Antibody mutations against an XRE family regulator

The target is an XRE family transcriptional regulator from Actinomycetes, possibly just one domain of it.

Target sequence: MTNHPAVEQVASEVRAAMARKRKTANDLASVLKMSPHTAGSRLNAKVPFNVVEIDVIARWLDVDPATLLPSMQALAPSSPAGAA

Starting antibody Fv, numbered sequentially along each chain: VH: EVQLQQSGAELVKPGASVKLSCTASGFSITNSLIHWVKQRPEKGLEWIGRIFVFSGSIKYDPKFQDKATITADTSSNTAYLQLSSLTSEDTAVYYCAGVYNGGLSYWGQGTTLTVSS VL: DIQMTQSPASLSASVGETVTITCRASGNVDKHLAWYQQKQGKSPQLLVYNAKNLADGVPSRFSGSGSGTQYSLKINSLQPEDFGSYYCQHLLRAPNTFGGGTKLEIK

Computed backbone of the complex, before any changes:
């Protein structure tokens, strides 16, 4: 059983936006303040991005959040403790 | 079923303010982007602004920066558009719309605002 | 800010014809481009998102294409219900401006 197909769509849009700005997975890890392994799990759609992470990424890459959010159901819950 | 229900038609005098509402059902606005769009009679669509409700991030077209104020109330699942210092140029239909799949997929029915002395 | 230039402003065509409406962005919108149809007195309806994907329920005679700054909406075999106004919009970043619109009328 895999994640909802929209989780892969979000990850794919994040990877594409990063590529256009020549950003790496290590840059993502830095901006989200997480390990490279944890950031990699997001980028490979093993764990969904949450809305906090998407907001940060959209600002970082200067794109509207909608470009990264093809479906709102694809986001992980914005748990106060878990998101950080 | 996903719906955006807008408040009823408004007839207001020049110089007044009005606050239009847009209530979502079938989804939560908290993680949503809600857009506001103006259409004057016999004219095209003008983008006013949008709110990303979770973060409170609000963006406006510069033409509306001093005219419009977009807010939301998550407890009532409602977005608002306030228009100030109304003139006849503000006479229009105002739409709210929600983003899904890279476009404005859900539109309210529109609220007609008439500014007349 | 990115401005959308839509052409033609109006278009007269017969049922059965194929028409094309174009939209040019003043900067690269990277396929974050939507098309809407608006019938008289109604709310706009999404036709195409991300330049080429048809929204649910949209007939296959509609197609979107383009990349970068140049985008098109094509309507094959025009039907009576296709008359109305058409708008493009970019959604790359705010302001998410619309094109000026194309009014499609029956000849």
């Amino acid at each position: 059983m895999t994640n909802h197909p929209a989780v892969e769509q979000v990850a794919s849009e994040v990877r594409a936006a990063m590529a256009r700005k020549r950003k790496t997975a290590n840059d993502l890890a830095s901006v989200l303040k997480m390990s490279p392994h944890t950031a990699g799990s997001r980028l490979n759609a093993k764990v969904p991005f949450n809305v906090v992470e998407i907001d940060v990424i959209a600002r970082w890459l200067d794109v509207d959040p909608a470009t990264l959010l093809p479906s709102m159901q694809a986001l992980a819950p914005s748990s106060p403790a878990g998101a950080a | 079923e996903v719906q955006l229900q807008q408040s009823g038609a408004e007839l207001v005098k020049p110089g007044a303010s009005v606050k239009l509402s847009c209530t979502a059902s079938g989804f939560s606005i908290t993680n949503s982007l809600i857009h506001w769009v103006k259409q004057r009679p016999e004219k095209g669509l003008e983008w006013i602004g949008r709110i990303f409700v979770f973060s409170g991030s609000i963006k406006y077209d510069p033409k509306f920066q001093d005219k419009a104020t977009i807010t939301a109330d998550t407890s009532s699942n409602t977005a608002y558009l306030q228009l100030s210092s109304l003139t006849s140029e503000d006479t229009a239909v105002y739409y709210c719309a929600g983003v899904y799949n890279g476009g404005l997929s859900y539109w309210g029915q529109g609220t007609t605002l008439t500014v007349s002395s | 800010d990115i401005q959308m230039t839509q052409s033609p402003a109006s278009l007269s065509a017969s049922v059965g014809e194929t028409v094309t409406i174009t939209c040019r962005a003043s900067g690269n919108v990277d396929k974050h481009l939507a098309w809407y149809q608006q019938k008289q007195g109604k709310s706009p309806q999404l036709l195409v998102y991300n330049a080429k994907n048809l929204a649910d329920g949209v007939p296959s005679r509609f197609s979107g294409s383009g990349s970068g700054t140049q985008y098109s909406l094509k309507i094959n075999s025009l039907q009576p219900e296709d008359f109305g106004s058409y708008y493009c919009q970019h959604l790359l970043r705010a302001p998410n401006t619309f094109g000026g619109g194309t009014k499609l009328e029956i000849k």

All structures here are modeled, and every binding outcome is a prediction from those models, not a measurement.

Mutant 1. With glutamate in place of heavy-chain Asn101 (CDR-H3) and glycine in place of light-chain Arg93 (CDR-L3), predicted affinity falls against the starting design, our first reference. Asn101 makes a backbone hydrogen bond with the target's Pro70, and Arg93 rests against the target's Asp62. The mutant has no reliable pose, so the cause is uncertain, though glycine leaves no side chain to meet Asp62.

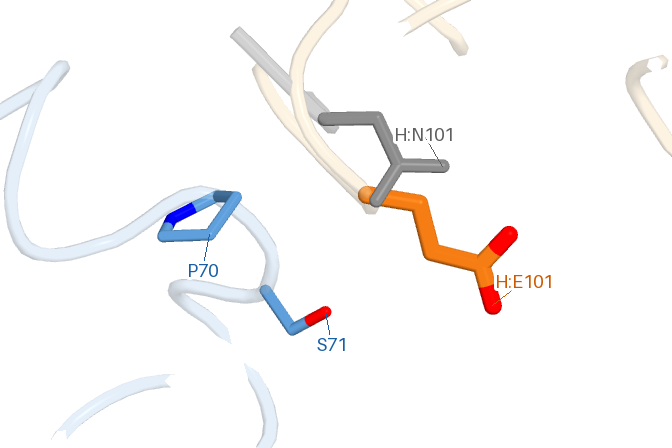
Glutamate in place of heavy-chain Asn101 near target Pro70 and Ser71, with old side chains gray, new ones orange and target residues blue. Dashes in these pictures mark polar contacts in a single prediction; only those that persist from model to model count as bonds in the text.

Mutant 2. Tryptophan in place of heavy-chain Ser57 (CDR-H2), with phenylalanine in place of light-chain His32 (CDR-L1), is predicted to improve binding. Serine only grazes the target's Arg59, whereas tryptophan's broad ring covers Ala58, Arg59 and Pro65, plausibly burying more helical surface. Phe32 meets the target's Thr67, as histidine does. Elsewhere, heavy-chain Ser55 gains a hydrogen bond to target Asp55, and light-chain Lys31 a salt bridge with target Glu13. The two mutations share the credit, and this mutant becomes the reference.

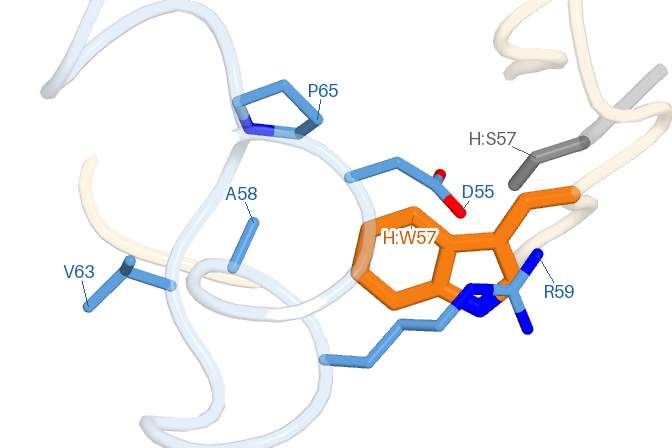
Tryptophan in place of heavy-chain Ser57, with target Asp55, Ala58, Arg59, Val63 and Pro65.

Mutant 3. Histidine back in place of light-chain Phe32, with aspartate in place of light-chain Arg93, is predicted to weaken binding. Histidine still touches the target's Thr67, but Asp93 only brushes Asp62 and Asp64, acidic target residues that may repel it. Heavy-chain Lys59 gains a salt bridge with target Asp62, and heavy-chain Asn101 a backbone bond with target Pro70, apparently without compensating. The reference stands.

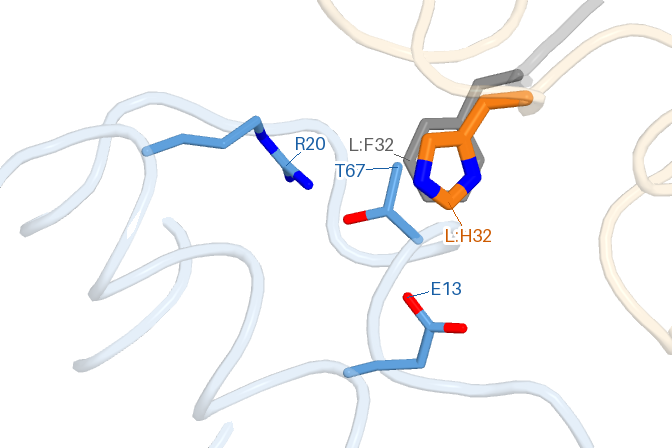
Histidine in place of light-chain Phe32, with target Glu13, Arg20 and Thr67.

Mutant 4. Proline in place of heavy-chain Arg50 (CDR-H2) and tryptophan in place of light-chain Phe32 are expected to hurt badly. In the reference, Arg50 forms a salt bridge with the target's Asp64 and Phe32 lies against Thr67. The mutant cannot be placed with confidence. Proline may distort its strand, or tryptophan may be too bulky, and neither is kept.

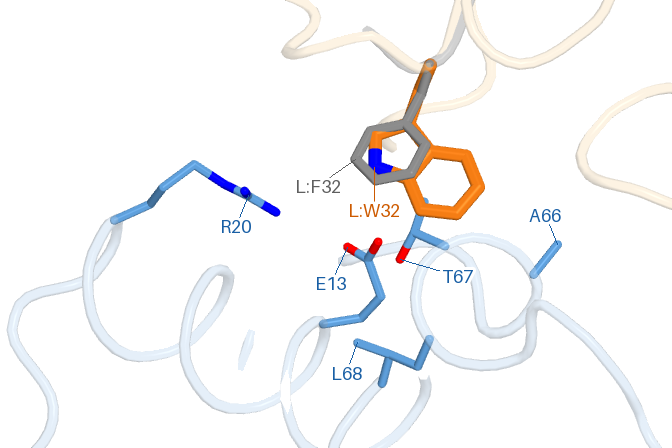
Tryptophan in place of light-chain Phe32, overlaid on the reference pose near target Glu13, Arg20, Ala66, Thr67 and Leu68.

Mutant 5. With asparagine in place of light-chain Lys31 and leucine in place of light-chain Phe32, both in CDR-L1, predicted affinity falls steeply. No dependable pose emerges. Neutral asparagine cannot reproduce lysine's salt bridge with the target's Glu13, and leucine offers Thr67 no flat ring. Either could matter, and both are dropped.

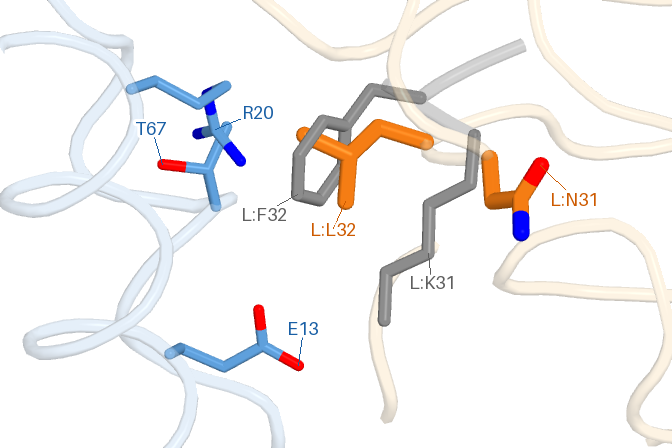
Asparagine and leucine in place of light-chain Lys31 and Phe32, with target Glu13, Arg20 and Thr67.

Mutant 6. Valine in place of heavy-chain Phe54 (CDR-H2), with leucine in place of light-chain Phe32, is predicted to impair binding severely. The reference's rings cover the target's Val51 and Val52, and Thr67, respectively. Smaller side chains may leave those surfaces poorly covered, but the mutant's pose is too uncertain to tell. The reference is unchanged.

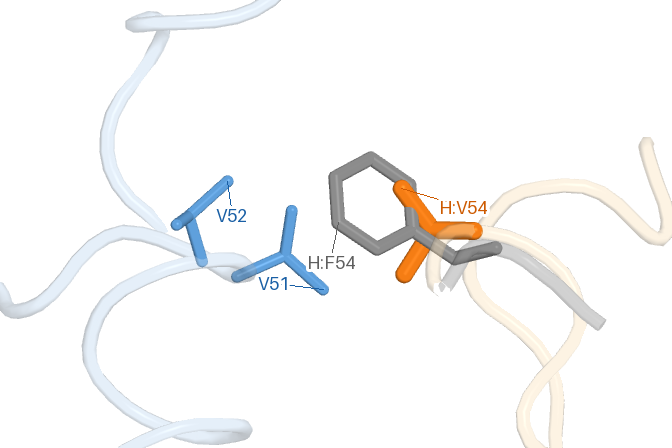
Valine in place of heavy-chain Phe54, with target Val51 and Val52.

Mutant 7. With tyrosine in place of heavy-chain Asn31 (CDR-H1) and phenylalanine in place of light-chain Leu91 (CDR-L3), predicted affinity rises. Asparagine scarcely reaches the target's Val51 and Met72, while tyrosine settles against Val51, Leu75 and Pro77, a nonpolar patch suited to a ring. Phe91 presses on the target's Asp64, which leucine only skims.

Heavy-chain Phe52 also trades target Val51 for Leu75, and heavy-chain Tyr100 gains contact with target Ser71 and a backbone hydrogen bond with Met72. The added contacts seem to outweigh the loss of heavy-chain Arg50's salt bridge. Both mutations enter the new reference.

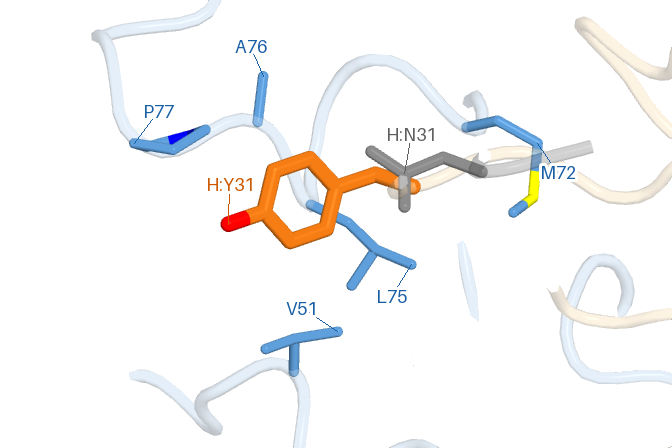
Tyrosine in place of heavy-chain Asn31, with target Val51, Met72, Leu75, Ala76 and Pro77.

Mutant 8. Phenylalanine in place of heavy-chain Thr30 (CDR-H1) and isoleucine in place of light-chain Val29 (CDR-L1) leave predicted affinity about the same. Neither position touches the target steadily, before or after, which probably explains the indifference, although heavy-chain Phe52 picks up target Met72. Neither mutation is carried forward.

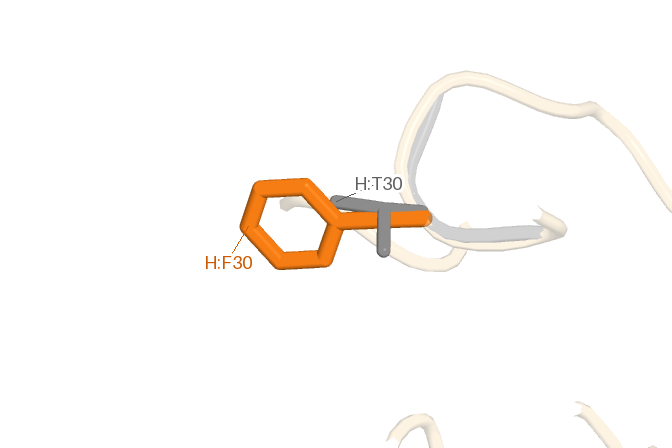
Phenylalanine in place of heavy-chain Thr30, with no target residue close enough to draw.

Mutant 9. With glutamate in place of heavy-chain Tyr100 (CDR-H3) and methionine in place of light-chain Phe32, the antibody is predicted to bind worse. Glutamate keeps the backbone bond with the target's Met72, but exchanges tyrosine's packing against Ser71 and Gln73 for a hydrogen bond to Ser71. Methionine still meets target Thr67, while light-chain Lys31 loses its salt bridge with Glu13. Either loss could contribute, and the reference stays.

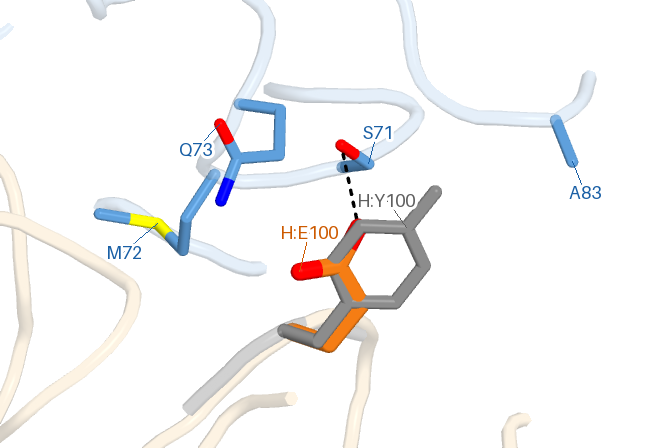
Glutamate in place of heavy-chain Tyr100, with target Ser71, Met72, Gln73 and Ala83.

Mutant 10. Valine in place of heavy-chain Phe52 and glutamine in place of heavy-chain Trp57, both in CDR-H2, are predicted to weaken binding greatly. In the reference, Phe52 contacts the target's Asp55, Pro65 and Leu75, and Trp57 covers Ala58, Arg59 and Pro65. Removing both rings around Pro65 probably strips away too much packing. No credible pose remains, and the pair is discarded.

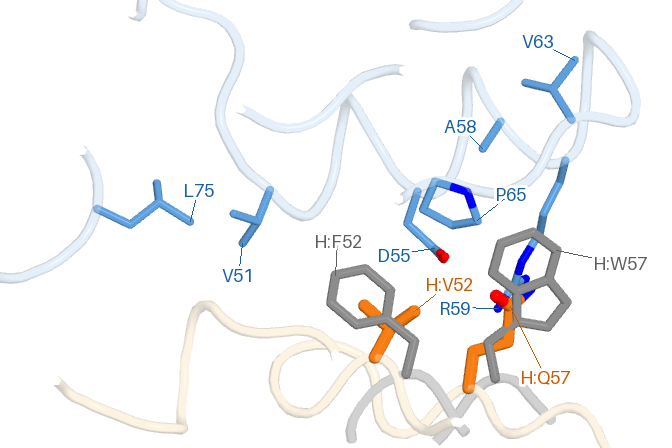
Valine and glutamine in place of heavy-chain Phe52 and Trp57, with target residues including Asp55, Arg59, Pro65 and Leu75.

Mutant 11. Tryptophan in place of heavy-chain Phe52, with isoleucine in place of heavy-chain Val99 (CDR-H3), is expected to hurt. Tryptophan keeps the target's Asp55 and Pro65 but trades Leu75 for Val51 and Ile54, and position 99 moves from target Met72 to Ala66. Heavy-chain Tyr31, Leu33 and Tyr100 lose target Pro77, Met72 and Ser71, respectively. The extra bulk may shift the fit, even though heavy-chain Arg50 regains its salt bridge and heavy-chain Phe54 reaches target Asp55. The reference holds.

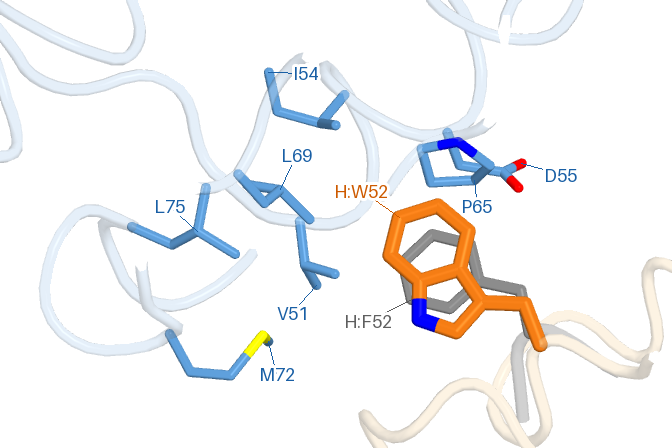
Tryptophan in place of heavy-chain Phe52, with target residues including Val51, Ile54, Asp55, Pro65 and Leu75.

Mutant 12. With tyrosine in place of heavy-chain Phe54 and glutamate in place of light-chain Asp30 (CDR-L1), predicted binding is essentially unchanged. Tyrosine covers the same target Val51 and Val52, and glutamate preserves both the packing and the salt bridge with target Arg20. A ring and a negative charge seem to be what count here. The reference keeps its own residues.

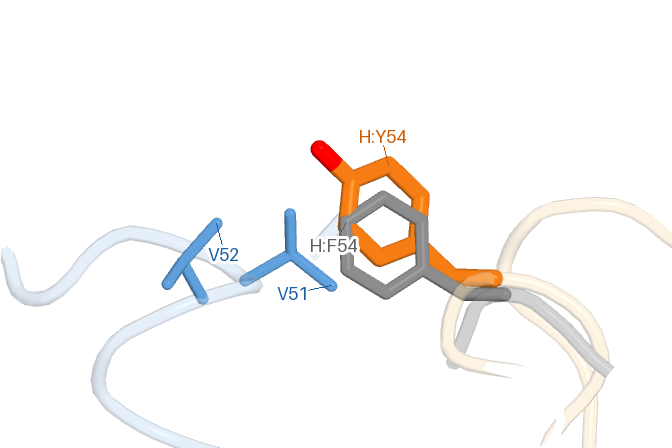
Tyrosine in place of heavy-chain Phe54, with target Val51 and Val52.

Mutant 13. Leucine in place of light-chain Phe32 and tyrosine in place of light-chain Phe91 are predicted to impair binding sharply. Leucine still touches the target's Thr67, but Tyr91 gives up the close fit against Asp64 and only grazes it and Thr67. Light-chain Lys31 loses its salt bridge with target Glu13, and light-chain Leu92 its backbone bond with Asp64, while heavy-chain Arg50 recovers its salt bridge. The new hydroxyl may fit poorly, but Leu32 also appears in two earlier steep declines. Neither is adopted.

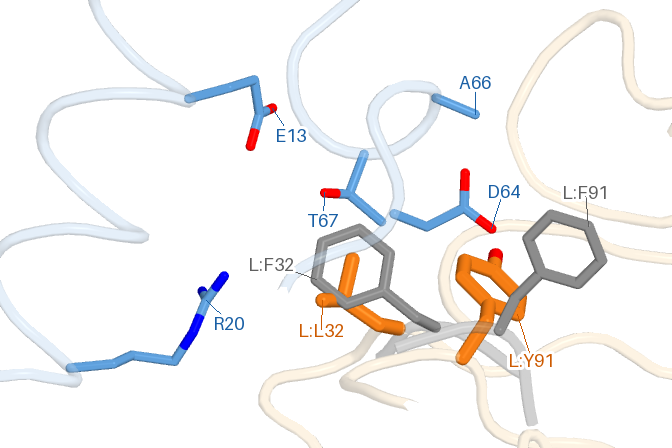
Leucine and tyrosine in place of light-chain Phe32 and Phe91, with target Glu13, Arg20, Asp64, Ala66 and Thr67.

Mutant 14. With methionine in place of heavy-chain Ser55 (CDR-H2) and isoleucine in place of light-chain Phe32, the antibody is predicted to bind far worse. Serine hydrogen-bonds to the target's Asp55 and Arg59, a role methionine cannot fill, and isoleucine removes the ring beside Thr67. Without a trustworthy pose, these remain only possible causes. The reference stays.

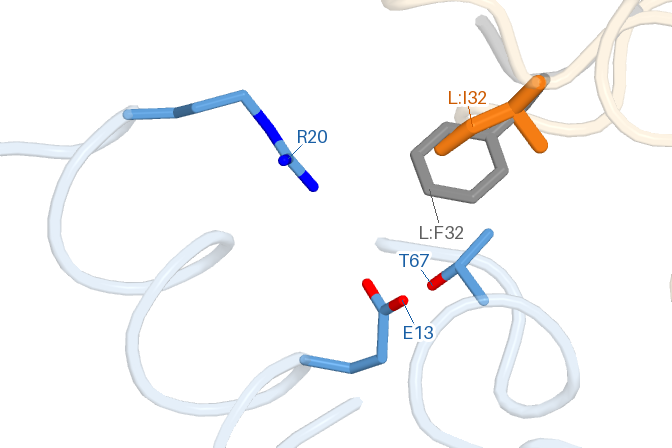
Isoleucine in place of light-chain Phe32, overlaid on the reference pose near target Glu13, Arg20 and Thr67.

Mutant 15. Lysine in place of heavy-chain Ser55, with threonine in place of light-chain Leu92 (CDR-L3), makes predicted affinity fall a long way. The pose is again unresolved. Lysine may be too long for serine's spot, and its charge may clash with target Arg59. Leu92 bonds to target Asp64 through its backbone, so any harm from threonine could be indirect. Both are set aside.

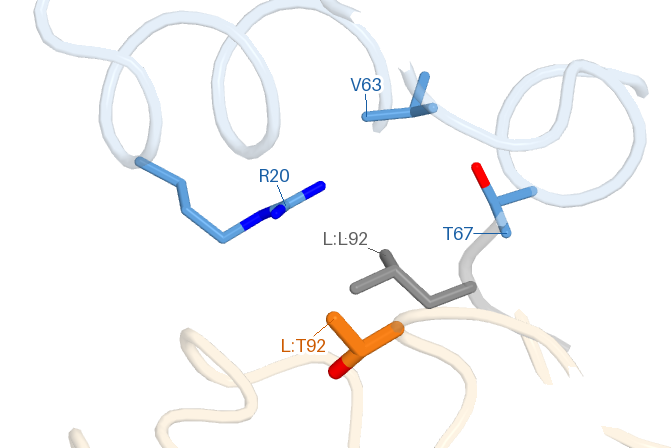
Threonine in place of light-chain Leu92, with target Arg20, Val63 and Thr67.

The best design overall is mutant 7, carrying heavy-chain Tyr31 and Trp57 and light-chain Phe32 and Phe91. It has a confidently modeled interface and is predicted to bind far better than the start.

Final sequence: VH: EVQLQQSGAELVKPGASVKLSCTASGFSITYSLIHWVKQRPEKGLEWIGRIFVFSGWIKYDPKFQDKATITADTSSNTAYLQLSSLTSEDTAVYYCAGVYNGGLSYWGQGTTLTVSS VL: DIQMTQSPASLSASVGETVTITCRASGNVDKFLAWYQQKQGKSPQLLVYNAKNLADGVPSRFSGSGSGTQYSLKINSLQPEDFGSYYCQHFLRAPNTFGGGTKLEIK

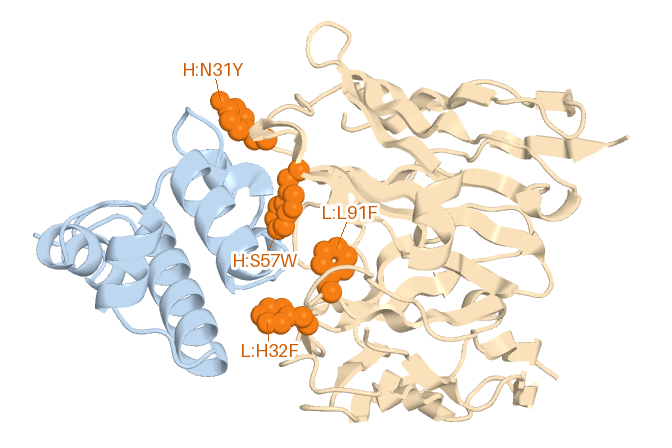
The final complex, with the target pale blue, the antibody pale orange and side chains that differ from the start as orange spheres.

Because mutations come in pairs, lessons about single positions are inferences. The predictions favor aromatic coverage of the target's nonpolar surfaces. On the heavy chain, that means Tyr31 against Val51, Leu75 and Pro77, Phe52 and Trp57 around Pro65, phenylalanine or tyrosine at 54 over Val51 and Val52, and Tyr100 beside Ser71 and Gln73. Heavy-chain Leu33 and Val99 add packing at target Met72. On the light chain, they favor phenylalanine at 32 against Thr67 and at 91 against Asp64.

The preferred polar partners are a small serine at heavy-chain 55 for target Asp55 and Arg59 and, on the light chain, an acid at 30 for Arg20, lysine at 31 for Glu13 and arginine at 93 for Asp62. Backbone bonds from heavy-chain Tyr100 to Met72 and light-chain Leu92 to Asp64 complete the fit, while heavy-chain Arg50's salt bridge appears dispensable.

The predictions argue against replacing the contacting rings with nonaromatic side chains, putting long residues at heavy-chain 55, enlarging heavy-chain 52 and 99 together, or facing the target's acidic loop with another acid. Added bulk looks useful only where there is uncovered target surface within reach.